# Editing a minibinder against a Treponema SMI1/KNR4 family protein

The target was an SMI1/KNR4 family protein from an uncultured Treponema sp.

Target sequence: MDYLNKAFEFIRETDSADFEGEKSEELIVKAETYLGLAFPDEYKNFLREFGCGDLNGIEIFGLINDKFESNSIPDAIAITSKERRDSNLNTNFLLIANSSEYYYALDLRKGSEFKVPVVEIIPSEKISEYPIAANSFGEFLCKQFDIL

Starting binder sequence: QSLIENIAKLLSEGKPTVEKFVKAYPLLVKLKKEGDEEEKQQADVIMKNLLKLLKFFSEEDKKIIEEFIEKFNKEQ

Computed backbone of the complex, before any changes:
């Protein structure tokens, strides 16, 4: 958990951080229900405090409100649902950020109670092993923010 | 859209209501029993979260829901 706390402190201290802010437990439960997917605790803690947002051009997907599919980026439910429909994205992935060439995703194929890796994924590519961007959401944030 | 997707949208968009619960619960029970591996997994998550949402209902509505569940399960 050291990485997650480090990333959160960095967000709180960075003037350019532009995050939606706190999201309710009810909204988080509705988001998990919408996708039929249990989220890891680290990501739920991010949603609880920050929601979704941007820091120095690095955008992290999360929650806005309960409109989900009617929203756009950075609503994680909206973009994950879109890729499930349009690219047949495996339902065990949650899209949490993008680059110019791929998405970053939480790989939930082994559940959410163990440390959940962040992988690089092109939704239409059906492979069994994805490049690992980070071993946890907290580590991923630190890498993206360049604060390891 | 699949049955599980329709249930997920019903329960997640807007206010959770007794009417939505009563519609969704029998369908989730069916999917948990008869669905494929993916549908069973998703239905299990949705059912657990549906029960978590009960704490946001009034005590009157929660009692109605609990009585519905008890009656439905007895008839299975």

All structures and effects on binding described here came from a predictive model, not from experiments.

## Variant 1: A8G

The edit A8G, in the binder's first helix, was predicted to be beneficial. Ala8 had rested against target Tyr34, whereas glycine only grazed Tyr34 and Thr33. Removing the methyl group may have let the helix sit more comfortably beside the aromatic ring. This variant became the current lead.

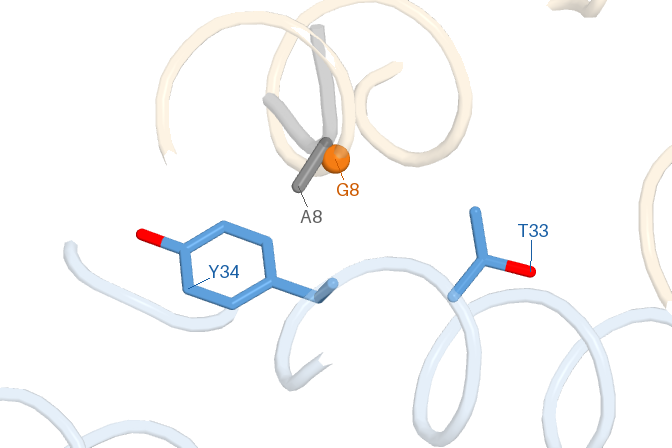
A8G beside target Thr33 and Tyr34, with the old side chain in gray, the new one in orange and target residues in blue. Here and below, any dashes link polar atoms that lie close in one sampled model; the description keeps to bonds found in a majority of the models.

## Variant 2: M47V

In the third helix, M47V was predicted to be neutral. Neither methionine nor valine made lasting contact with the target, which probably explains the indifference. Met47 stayed.

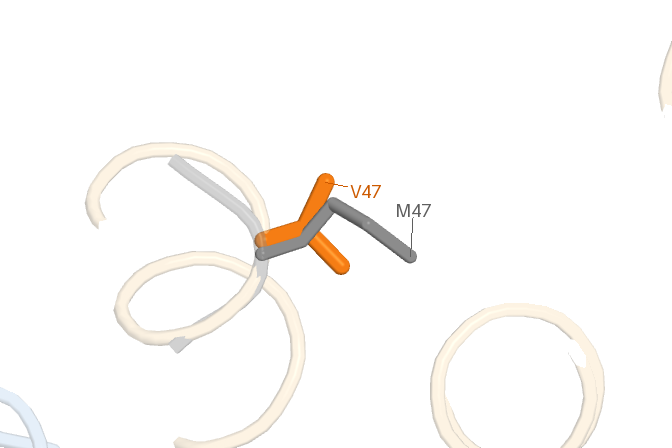
M47V, with no target residue near enough to be drawn.

## Variant 3: I46M

For the neighboring edit I46M, the predicted effect was strongly negative. Ile46 had lain against target Thr33 and Gly36, but methionine reached only Gly36. Binder Gln42 also lost Gly36, and binder Asn49 moved its backbone hydrogen bond from target Val29 to Glu32. In this setting, the flexible side chain apparently shifted the helix. The edit was dropped.

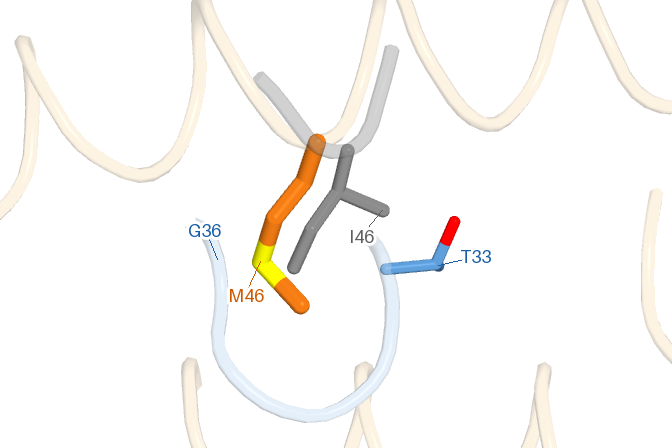
I46M with target Thr33 and Gly36.

## Variant 4: E13Q, Q42V, V45A, I46M

Together, E13Q, Q42V, V45A and I46M were predicted to be highly deleterious. Loop residue 13 traded contact with target Tyr34 for a hydrogen bond to the Lys67 backbone. In the third helix, Val42 touched target Thr91 instead of Gly36, Ala45 lost Leu37 and Ala38, and Met46 only skimmed the surface. Thinner packing may have outweighed a new salt bridge from binder Glu5 to target Arg85, though no single edit could be blamed. None was kept.

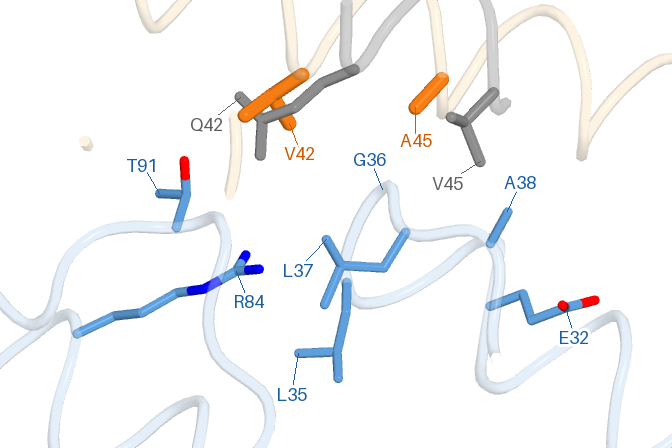
V45A and Q42V near target Gly36, Leu37, Ala38 and Thr91.

## Variant 5: S12V

Back in the first helix, S12V was predicted to be harmful. Valine preserved the serine's contacts with target Lys30 and Tyr34 and added Thr33. More contact did not mean a better fit, perhaps because a branched side chain crowded this spot. The current lead was unchanged.

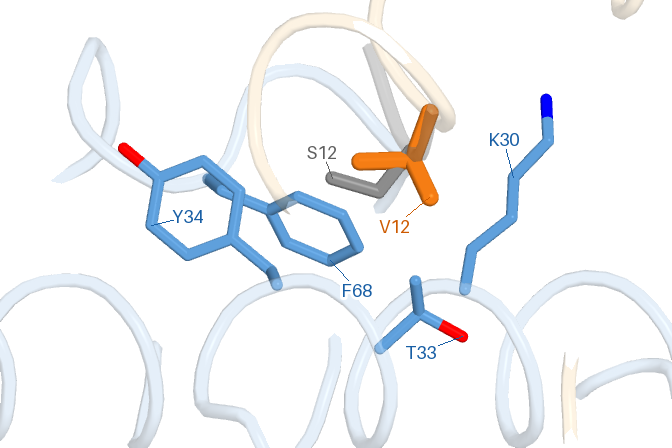
S12V among target Lys30, Thr33, Tyr34 and Phe68.

## Variant 6: V45Q

V45Q had a large negative predicted effect. Like valine, glutamine covered target Gly36, Leu37 and Ala38, but its neighbors suffered: binder Gln42 lost Gly36, Ile46 lost Thr33, and Asn49 lost its hydrogen bond to the target's Val29 backbone. A longer, polar side chain seemed to displace the third helix from this small nonpolar patch. Val45 was retained.

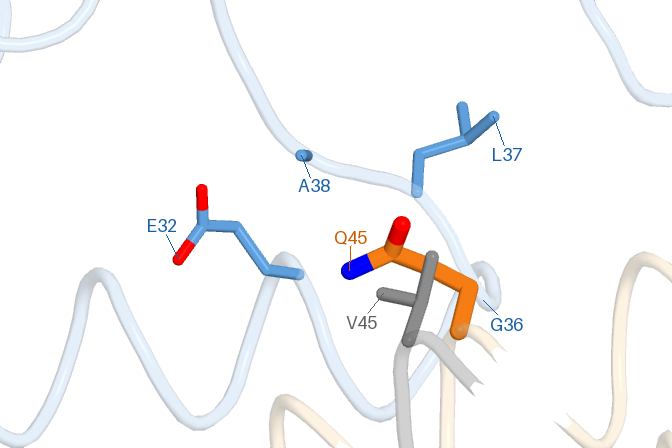
V45Q with target Glu32, Gly36, Leu37 and Ala38.

## Variant 7: Q42I

One helical turn earlier, Q42I was predicted to be deleterious. Gln42 had leaned on target Gly36, while isoleucine hardly reached Gly36 or Thr91, and binder Glu38 stopped packing against Thr91. The shorter, branched side chain may have had the wrong shape for this gap. It was not adopted.

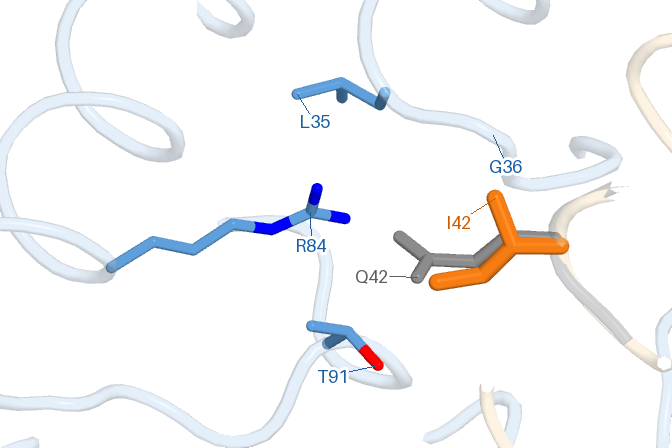
Q42I near target Leu35, Gly36, Arg84 and Thr91.

## Variant 8: K15Y, E38R, Q41L, K52R

The combination of K15Y, E38R, Q41L and K52R was predicted to be very harmful. Loop residue 15 lost a faint contact with target Lys30. In the third helix, Arg38 and Leu41 gave up the hydrogen bonds to target Thr91 and Asn92, and Asn49 lost its bond to the target's Val29 backbone. Arg52 gained a salt bridge to target Glu32, evidently too little to compensate. The individual effects could not be separated, and the set was discarded.

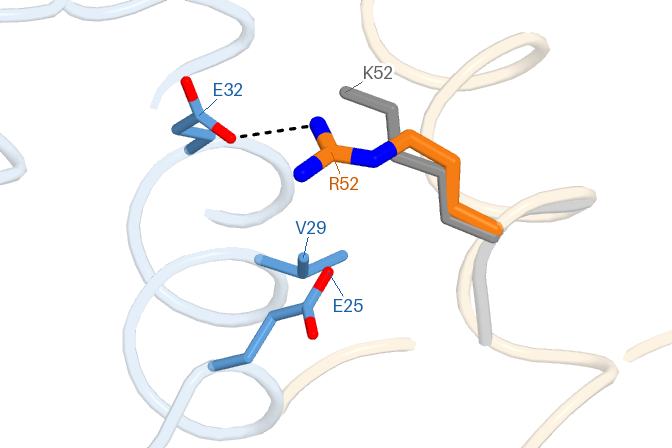
K52R with target Glu25, Val29 and Glu32.

## Variant 9: S12G

For S12G, the predicted effect was positive. Serine had pressed against target Lys30 and Tyr34, whereas glycine lightly brushed these along with Thr33, Asp66 and Phe68. With valine worse than serine and glycine better, the likely lesson was that this position had little room for a side chain. The variant, carrying Gly8 and Gly12, became the current lead.

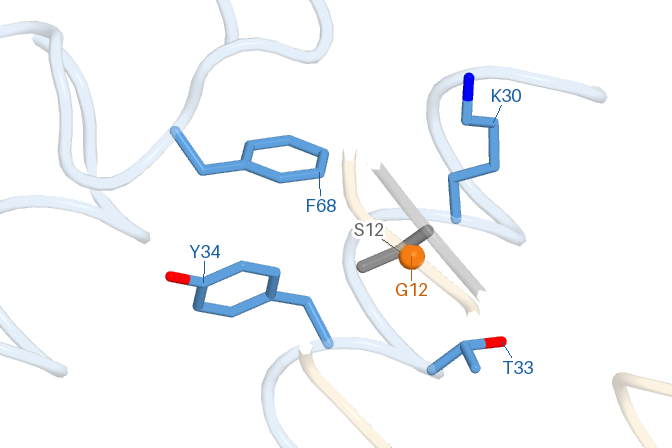
S12G among target Lys30, Thr33, Tyr34 and Phe68.

## Variant 10: E38D

E38D, in the third helix, was predicted to be harmless but brought no gain. The shorter aspartate lost the glutamate's hydrogen bond and packing with target Thr91, leaving only glancing contact with Thr91 and Asn92. That bond therefore appeared dispensable. Glu38 remained in the current lead.

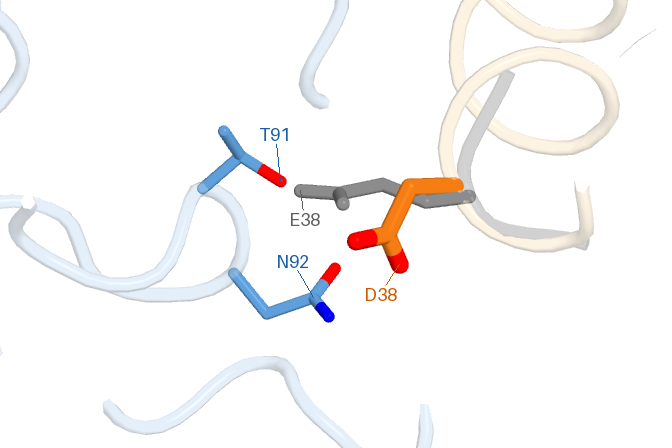
E38D beside target Thr91 and Asn92.

## Variant 11: E67G

In the binder's fourth helix, E67G was predicted to be neutral. The position did not engage the target before or after, so glycine had no crowding at the interface to relieve. The edit was not carried forward.

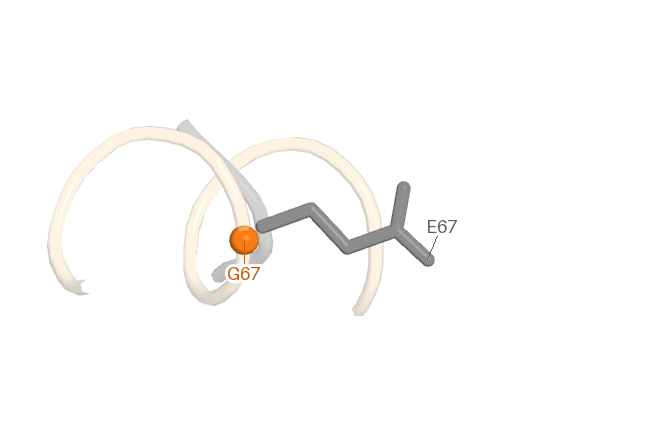
E67G, with no target residue within drawing range.

## Variant 12: G8A, K15E, P16L, F56W

Combining G8A, K15E, P16L and F56W gave a negative predicted effect. Ala8 again met target Tyr34, loop residues 15 and 16 lost their slight target contacts, and Trp56 lay against target Glu25 and Glu26 as phenylalanine had. Binder Gln42, Ile46 and Asn49 also lost contacts. Undoing the helpful A8G plausibly contributed, but this variant did not isolate it. The current lead stood.

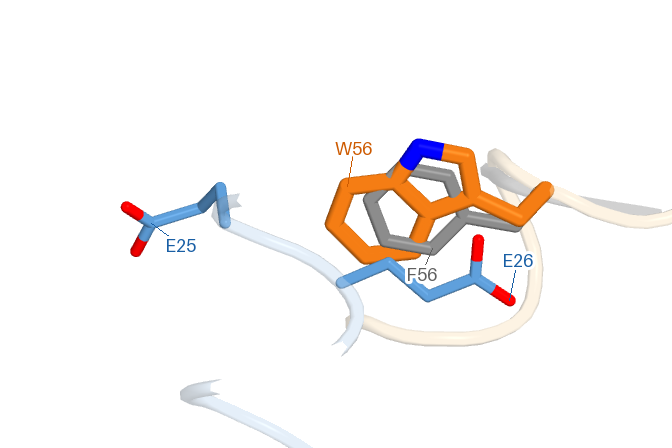
F56W against target Glu25 and Glu26.

## Variant 13: I46V

The conservative edit I46V was predicted to be strongly deleterious. One carbon smaller than isoleucine, valine scarcely reached target Thr33 and Gly36. A new hydrogen bond from binder Gln42 to target Thr91 did not make up for this, suggesting that position 46 needed enough length to meet the surface. Ile46 stayed.

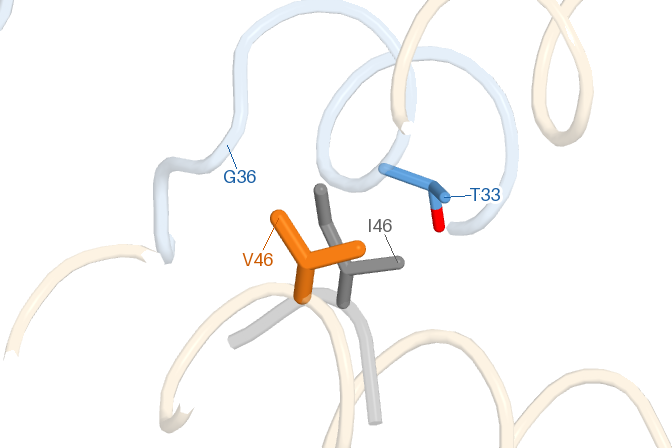
I46V with target Thr33 and Gly36.

## Variant 14: G8L, K9M, G14K, Q41L

G8L, K9M, G14K and Q41L were jointly predicted to be very harmful, and the binder could not be placed reliably, so its new contacts were unknown. Previously, Gly8 had sat near target Tyr34, Lys9 had formed a salt bridge with Glu69, the Gly14 backbone had hydrogen-bonded to Lys30 and Asp66, and Gln41 had bonded to Asn92. Bulk replacing the glycines and the loss of polar partners were both plausible causes. All were rejected.

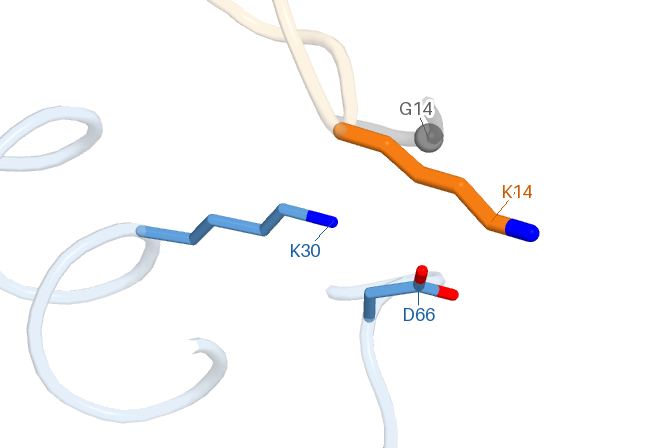
G14K near target Lys30 and Asp66.

## Variant 15: Q42M, I46M, F56W, F57V

As a group, Q42M, I46M, F56W and F57V were predicted to be helpful. Met42 spanned target Gly36 and Thr91, where glutamine had met only Gly36. Trp56 added target Val29 to the contacts with Glu25 and Glu26, while loop residue 57 remained out of contact. Met46 again lost target Thr33, and Val45 lost Ala38.

Since I46M alone had been very harmful on an earlier lead, its effect may have depended on the accompanying edits or on Gly12. Broader packing at both ends of the third helix could explain the gain, but no edit earned individual credit. This variant became the current lead.

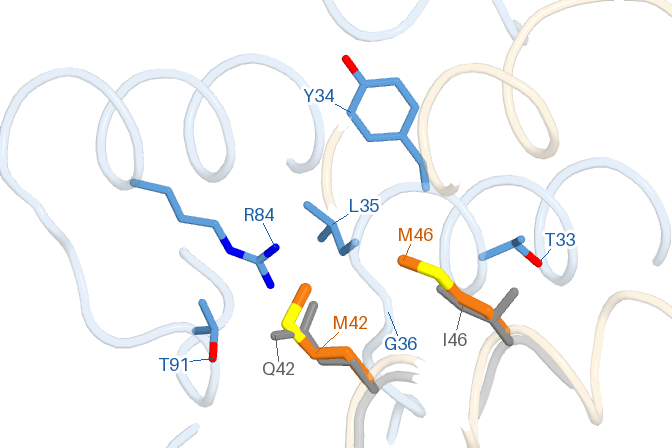
Q42M and I46M near target Thr33, Gly36 and Thr91.

## Variant 16: E38D

On this new background, E38D was again predicted to be neutral. Aspartate gave up the hydrogen bond to target Thr91 and merely grazed Thr91 and Asn92, reinforcing the inference that the bond contributed little. Glu38 was kept.

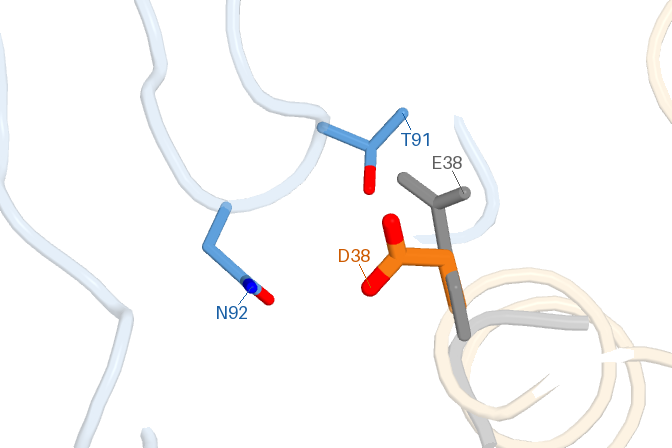
E38D next to target Thr91 and Asn92.

## Variant 17: Q1K, E13D, E38W, M42R

With Q1K, E13D, E38W and M42R, the predicted effect was sharply negative. Terminal residue 1 stayed peripheral, Asp13 largely withdrew from target Tyr34, and Trp38 touched Thr91 without a hydrogen bond. Arg42 formed hydrogen bonds to target Gly36, Thr91 and Asn92 but brought positive charge near Arg84. Meanwhile, binder Val45 lost Gly36, and Asn49 lost its bonds to target Val29 and Glu32. Repulsion and a displaced helix may both have contributed. The edits were dropped.

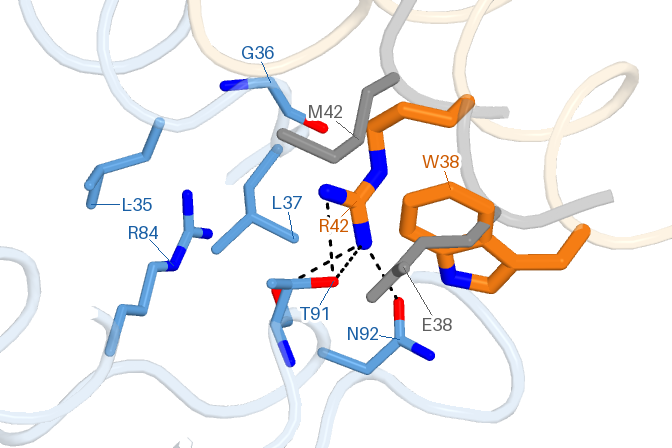
M42R and E38W near target Gly36, Arg84, Thr91 and Asn92.

## The final design and what the target favors

Variant 15 was the best overall, carrying A8G, S12G, Q42M, I46M, F56W and F57V. Its modelled interface was confident, and it was predicted to bind far better than the starting design.

Final binder sequence: QSLIENIGKLLGEGKPTVEKFVKAYPLLVKLKKEGDEEEKQMADVMMKNLLKLLKWVSEEDKKIIEEFIEKFNKEQ

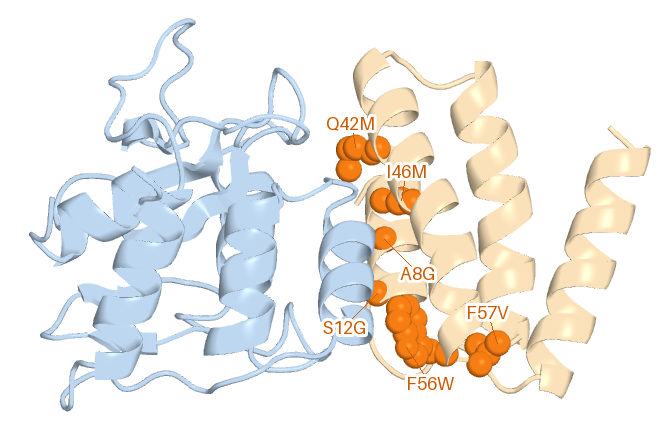
The final complex, with the target in pale blue, the binder in pale orange and side chains that differ from the start as orange spheres.

Near target Lys30, Thr33 and Tyr34, the predictions favored glycine at binder positions 8 and 12. Around these, the final design kept Leu11 against Thr33, Glu13 against Tyr34, the Lys9 salt bridge to Glu69 and the Gly14 backbone bond to Lys30.

Along the third helix, the predictions favored compact, nonpolar Val45 over target Gly36 and Leu37, and a nonpolar residue longer than valine at 46. Isoleucine served there, while methionine was favored only alongside Met42, Trp56 and Val57. Binder Asn49 supplied hydrogen bonds to target Val29, Glu32 and Thr33, and its Val29 bond disappeared in several poorer variants. Binder Lys52, Leu53 and Trp56 covered Val29, and Gln41 bonded to target Asn92. Positions 47 and 67 tolerated the edits tried, as did 38 when it stayed acidic.

The predictions argued against valine at 12 or 46, isoleucine at 42 and glutamine at 45. Overall, they favored a close fit of both helices over extra polar contacts gained at its expense.